Editing a minibinder against a Leptospira protein

The target was a putative acyl carrier protein from Leptospira: MKCLEKTNLSIGTENGGRSLLITLFFIVFTVYEGWSKNRKIEKVFSGRMKLDAKSFYENYFKSLNIPEEVVIDIMEILEKYLDADLSRISDEDDFSKNLSFFWKFDSMADVEIILAIEDKFNIKIENNEALNTTKLKDLVILVWKKIQDKNDKNSNE

The starting minibinder was: MDPEQERIQLIEPKREVFRLFRKYEQNDPGGPTPEQLADLERLARELFEKQVEYYRNNSPDPPEVPDEVFRLYFKLQRYIFRLR

Modelled complex:
């Protein structure tokens, strides 16, 4: 944001008043949106204990025999594109229900997350599979299944 | 048709836009060319226009375009600005 303000000041000498108003609008809008999103995050995660990555994995995914590395990589992708601390998330949280507010703030983030996962693990997730996978637990299971399916195909060739 | 159906129809256009942004962001030093930036701007505008057209044709009277459509357009414009 400050980079945008500096750029506007450098470029718009003759249009400085309008450039400053546009820049101020984006700053205020961004701060308001960030504040609004953080309030919703706090409301949804209120009263939950924060877990470090290892504790999160052990509580929710170790019993499913999914590799810790896969879980941690998925969580890093989610935190990056949701732009949110997910240390209080549970495996039963649902992106179509109590977490659906994320899509109101950024309606491209779901696509970004899936593409980032595909690139990270060199797998393909079909659009209908992604749409039908709404709980965090089910996303991790789907991704692990895709990784295993890819490894099985490579072994059979 | 509801906002979830609009979201489903726009998955592939959104994938194309995001893949292109990632591709141009990973280019060599100097960043994307003016032609590449123009491509990104065109795609962002086309996606916005598709969303607006969807709601004009499929919403109750009077049609209302959800705030999410404008937020996405602003997000894409900010990405293009950062790539310059």

All structures and outcomes here were computed, with none measured in an assay.

The first variant combined Phe18Lys and Arg19Glu in the binder's first helix. Phe18 had rested against the target's Tyr81, Met108, Glu112 and Leu115, while Arg19 touched Leu115 and formed a salt bridge with Glu118. The variant was predicted to bind far more loosely than the start, which remained the incumbent. Lys18 paired with target Glu112 but lost Tyr81 and Met108, and Glu19 lost the salt bridge. Either loss could have been responsible.

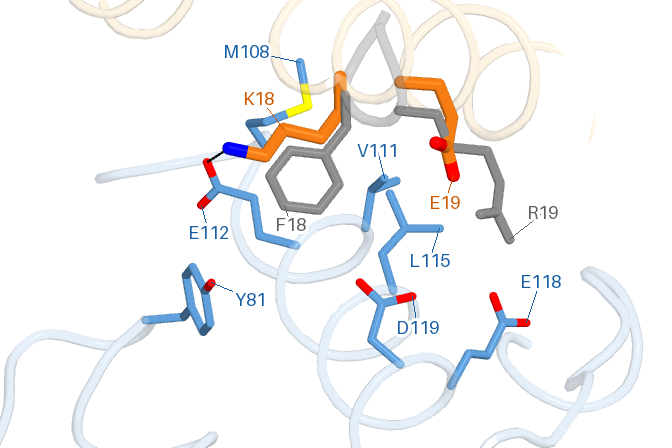
Phe18Lys and Arg19Glu near target Met108, Glu112, Leu115 and Glu118, with old side chains gray, new ones orange and target residues blue. Each close-up shows one of several predicted models, with close polar atoms joined by dashes; the description keeps to bonds found in a majority of the models.

Ile11Tyr changed a first-helix residue that touched target Asn127 and Leu131. The modelled bond with the target was stronger, and this variant became the incumbent. Tyr11 kept those contacts and also reached the target's Asp110, Val111 and Ala130. Its broad ring probably covered surface that isoleucine could not.

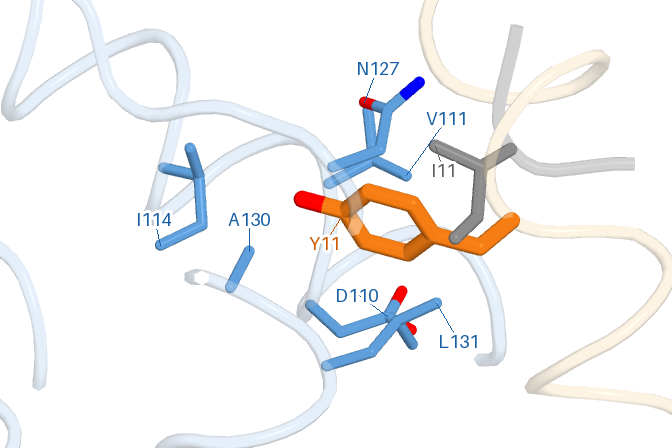
Ile11Tyr with target Asp110, Val111, Asn127, Ala130 and Leu131.

Next door, Leu10Trp replaced a residue with no steady target contact. The model expected binding to rise, and the edit was carried forward. Trp10 made no lasting contact either, so the contacts did not explain the gain.

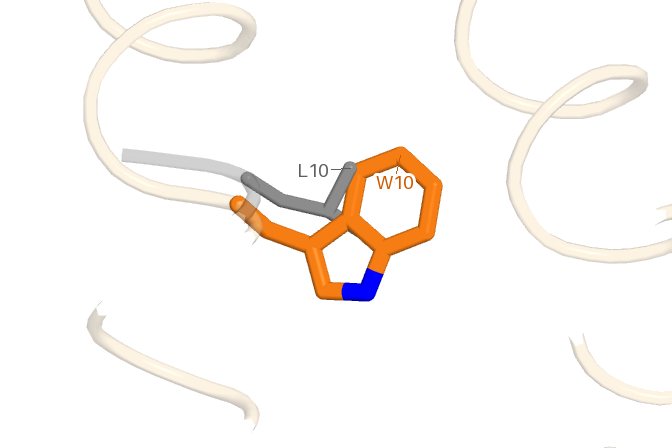
Leu10Trp, with no target residue close enough to draw.

Arg15Tyr altered a first-helix arginine that lay against target Val111 and Leu115, paired with Glu118, and hydrogen-bonded to Asn127 and the Ile125 backbone. The variant was predicted to bind much like the incumbent and was not kept. Tyr15 preserved the packing and hydrogen-bonded to target Glu118 and Lys124, suggesting that the salt bridge was dispensable.

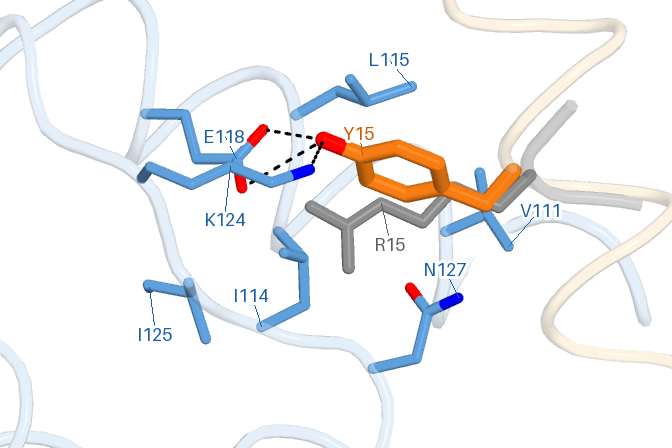
Arg15Tyr with target Val111, Leu115, Glu118 and Lys124.

Gln77Glu added a negative charge in the third helix, where the glutamine had no regular partner on the target. The computed bond was about as strong as in the incumbent, which stayed. Glu77 also sat clear of the target, probably too far away for its charge to matter.

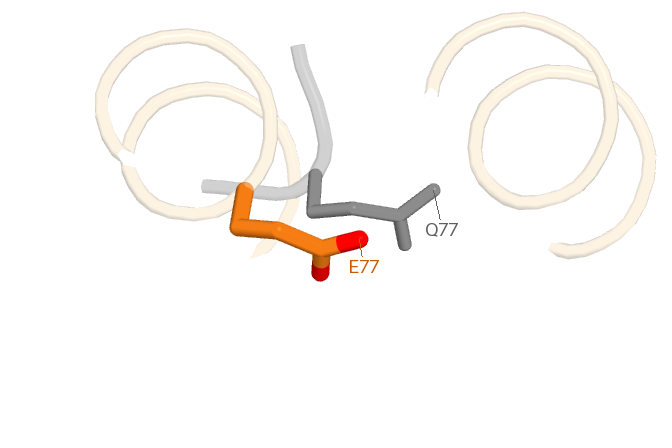
Gln77Glu, with no target residue within drawing range.

Glu25Ala in the first helix came with Arg56Glu in the second. Neither original residue consistently touched the target. The model expected binding to hold roughly level, and the pair was set aside. The replacements also stayed off the interface, which likely explained the indifference.

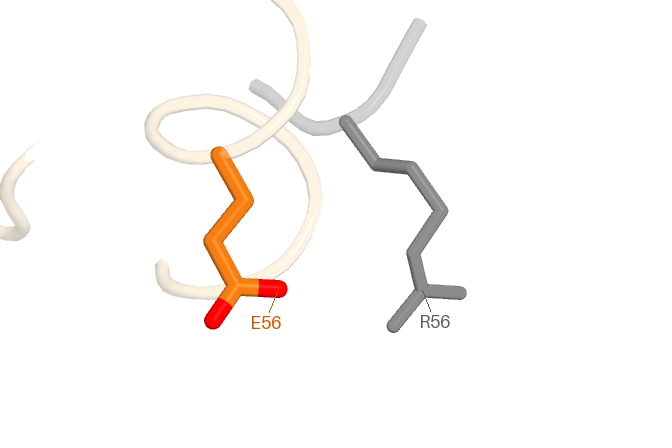
Arg56Glu, with no target residue near enough to show.

Glu4Ala trimmed a side chain near the start of the first helix that leaned on target Ser96. This binder was predicted to attach more loosely and was dropped. Ala4 had no steady contact, and the binder's Arg7 gave up target Trp103 while gaining Leu131. Alanine was probably too short to support this edge of the interface.

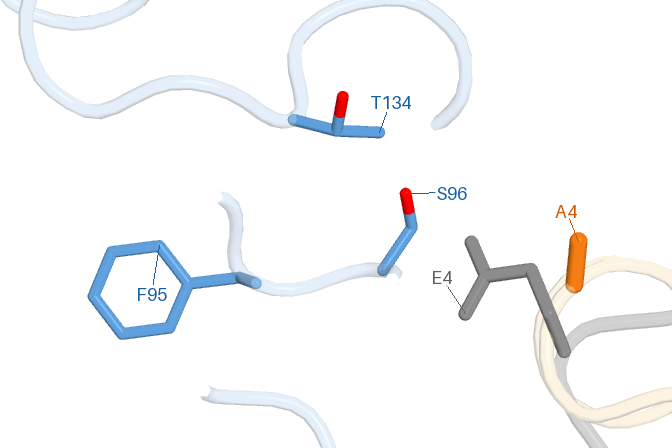
Glu4Ala with target Phe95, Ser96 and Thr134.

Glu4Asp shortened the same Ser96-contacting side chain by one carbon while keeping its charge. The modelled bond was weaker than in the incumbent, so Glu4 stayed. Asp4 still touched target Ser96, and binder Tyr79 gained a hydrogen bond to target Glu112, so the contacts offered no clear cause. Together with the alanine result, this hinted that glutamate's reach mattered.

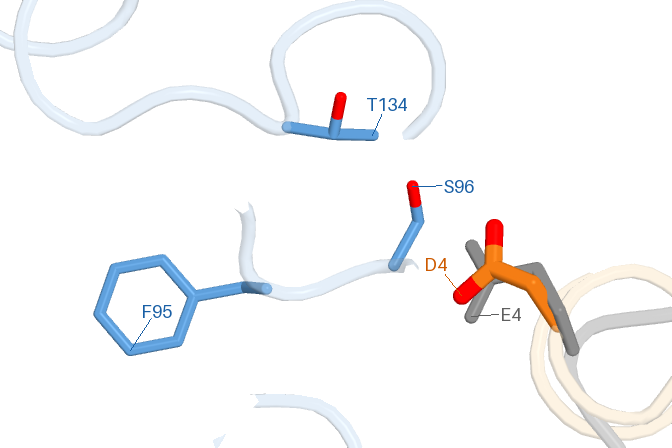
Glu4Asp with target Phe95, Ser96 and Thr134.

Arg15Ala removed most of the side chain that engaged target Val111, Leu115, Glu118, Ile125 and Asn127. The model expected binding to stay about the same, and the incumbent stood. Ala15 retained only the Val111 contact, while binder Tyr79 gained a hydrogen bond to target Glu112. As with tyrosine, the arginine's polar links seemed to add little, perhaps because water competes well for exposed polar groups.

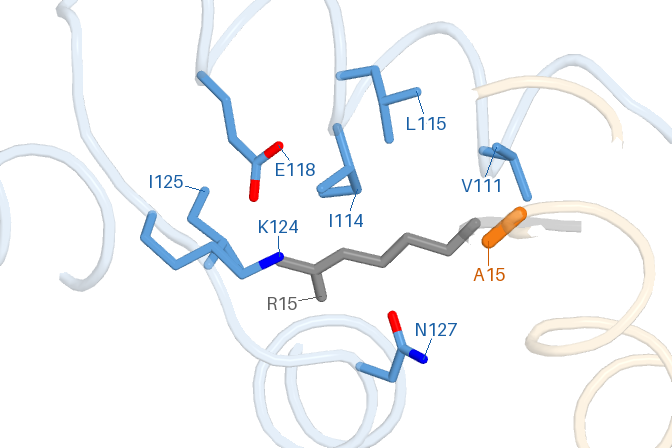
Arg15Ala with target Val111, Leu115, Glu118, Ile125 and Asn127.

Gln51Glu in the second helix was paired with Arg84Gln at the binder's tail, both positions without steady target contacts. The variant was predicted to bind more tightly and became the incumbent. Neither new residue engaged the target. Elsewhere, binder Lys14 gained a hydrogen bond to target Ser107 and lost its salt bridge with Asp110, and both it and binder Phe18 left target Val111. These shifts did not clearly explain the gain, and neither edit could be credited alone.

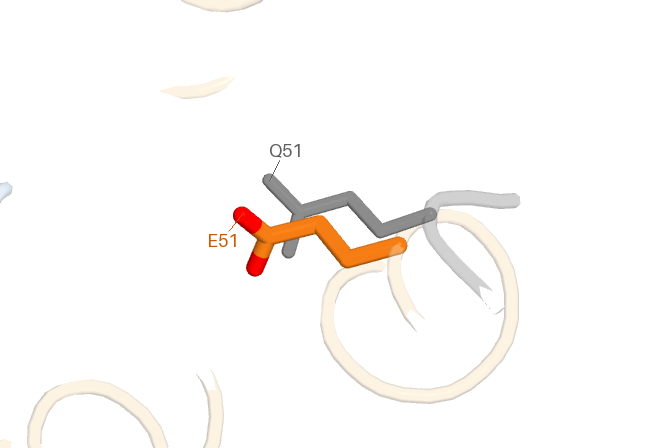
Gln51Glu, with no target residue close enough to draw.

Glu12Ala cut back a first-helix glutamate that lay against target Asn127. The computed bond was far weaker than in the incumbent, and the edit was discarded. Ala12 only grazed Asn127. Nearby, binder Glu4 left target Ser96, and binder Arg7 lost its packing against target Trp103 and Asp110. The glutamate may have helped seat this end of the helix.

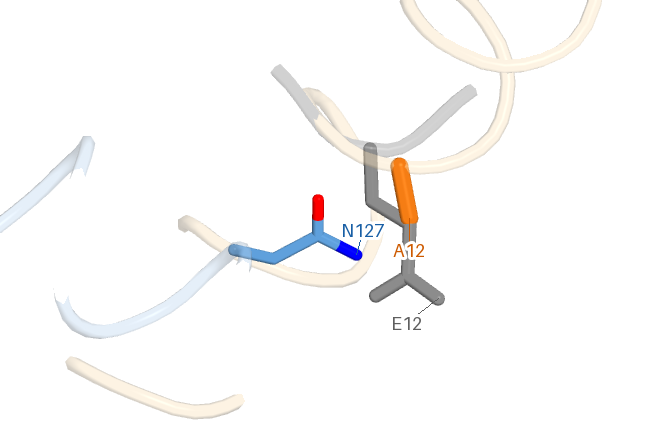
Glu12Ala beside target Asn127.

Gln77Glu was then tried on the updated incumbent, where Gln77 still lacked a target partner. The model expected binding to hold about steady, and the edit was not adopted. Glu77 again formed no lasting contact, consistent with a position outside the interface.

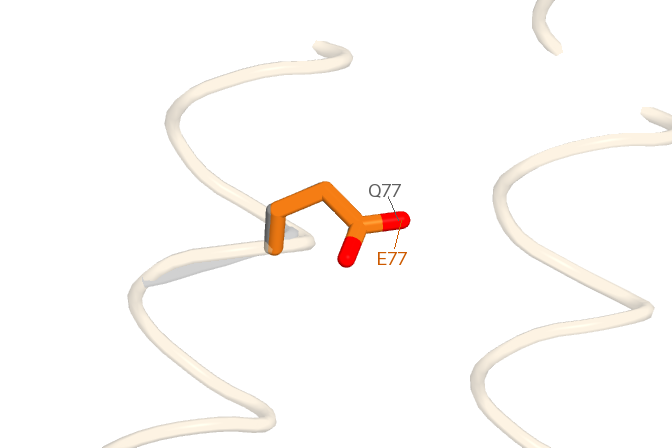
Gln77Glu, with the old binder laid onto the new pose and no target residue near enough to draw.

Glu12Val and Arg15Pro arrived together. Glu12 had touched target Asn127, while Arg15 engaged the target's Val111, Glu118, Ile125 and Asn127. The variant was predicted to bind far more loosely and was rejected. It could not be placed reliably on the target, leaving its contacts unknown. Proline lacks the backbone hydrogen bond donor a helix needs and may have distorted this one, though losing Glu12 could also have been costly.

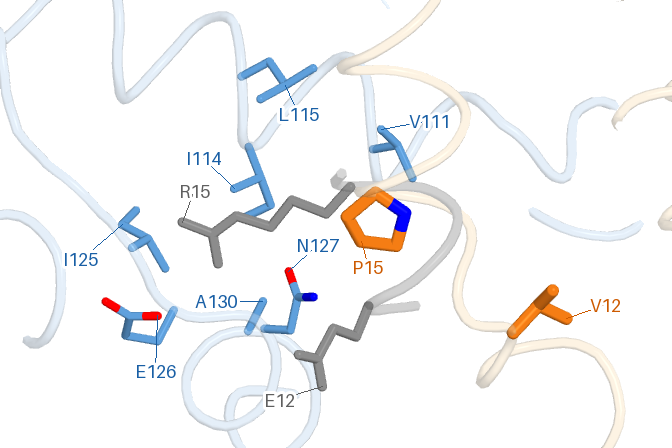
Arg15Pro and Glu12Val with target Val111, Leu115, Ile125 and Asn127.

Arg71Asn changed a third-helix arginine that formed a salt bridge with target Glu33 and a hydrogen bond to the Lys104 backbone. The modelled bond with the target was weaker, so the incumbent stayed. Asn71 touched target Phe29 and hydrogen-bonded to Glu33, but a short, neutral amide apparently could not replace arginine's charge and reach.

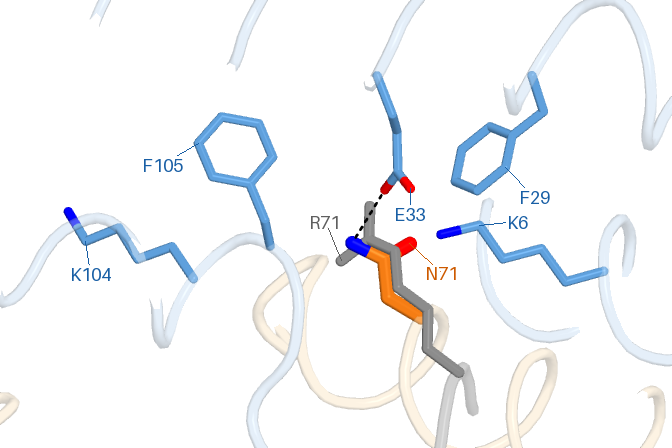
Arg71Asn with target Phe29, Glu33, Lys104 and Phe105.

Lys14Asn was combined with Arg19Trp in the first helix. Lys14 had hydrogen-bonded to target Ser107 and rested on Met108, while Arg19 by now only brushed target Leu115. The model expected binding to fall sharply, and neither edit was kept. Asn14 held on to Met108 but lost Ser107, and Trp19 settled against Leu115. The lost hydrogen bonds, the added bulk or the reduced positive charge beside an acidic surface could each have contributed.

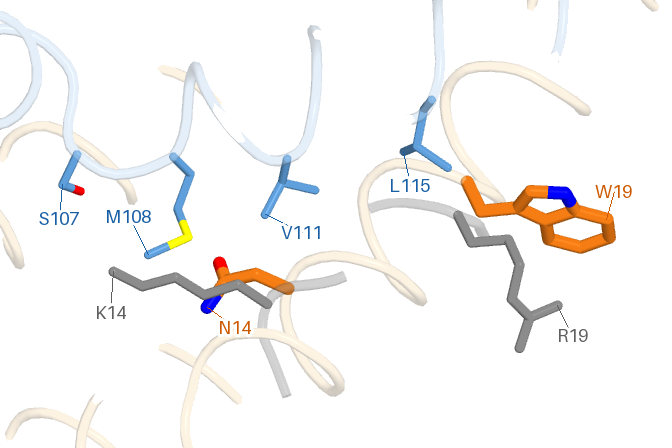
Lys14Asn and Arg19Trp with target Ser107, Met108, Val111 and Leu115.

Lys14Glu and Arg15Phe replaced the lysine at target Ser107 and Met108 and the arginine at target Val111, Glu118, Ile125 and Asn127. This binder was predicted to attach far more loosely, leaving the incumbent in place. No dependable bound arrangement emerged. Since position 15 had tolerated tyrosine and alanine, a negative charge near target Asp110 was the likelier cause, though Lys14Glu was never tried alone.

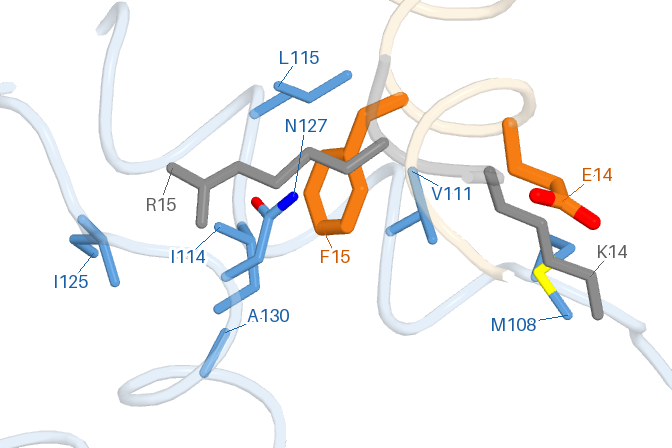
Arg15Phe and Lys14Glu with target Met108, Val111, Leu115 and Asn127.

The best design carried Leu10Trp, Ile11Tyr, Gln51Glu and Arg84Gln. It was predicted to bind far better than the start, with a confidently modelled interface: MDPEQERIQWYEPKREVFRLFRKYEQNDPGGPTPEQLADLERLARELFEKEVEYYRNNSPDPPEVPDEVFRLYFKLQRYIFRLQ

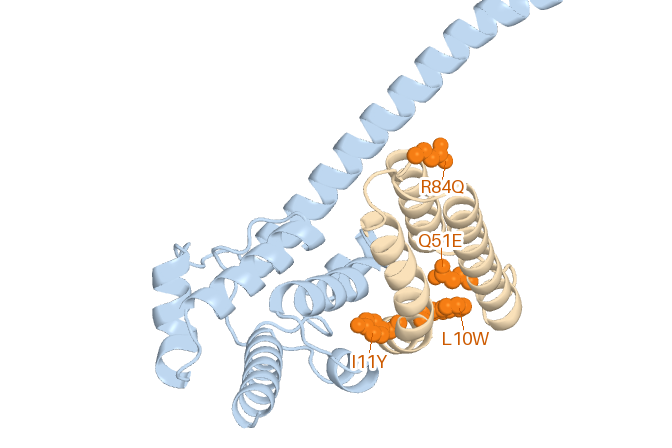
The final complex, with the target pale blue, the binder pale orange and the side chains that differ from the start as orange spheres.

For this target, the predictions favored a hydrophobic center bordered by charge pairs. In the center, the binder did best with a broad aromatic side chain at position 11, spanning target Val111 to Leu131. It also kept Phe18 against target Met108 and Leu115, and the untested Leu72 and Leu76 against Met108.

Around that center, the predictions favored long polar side chains on the binder: Glu4 at target Ser96, Glu12 at Asn127, Arg71 at Glu33 and probably Lys14 at Ser107. Binder Arg7, Arg22 and Lys75 also paired with target acids but were never edited. Position 15 was forgiving despite its extensive contacts. The changes to avoid were shortening Glu4, Glu12 or Arg71 and, judging only from paired edits, placing acids at 14 or 19, lysine at 18, or proline within the first helix.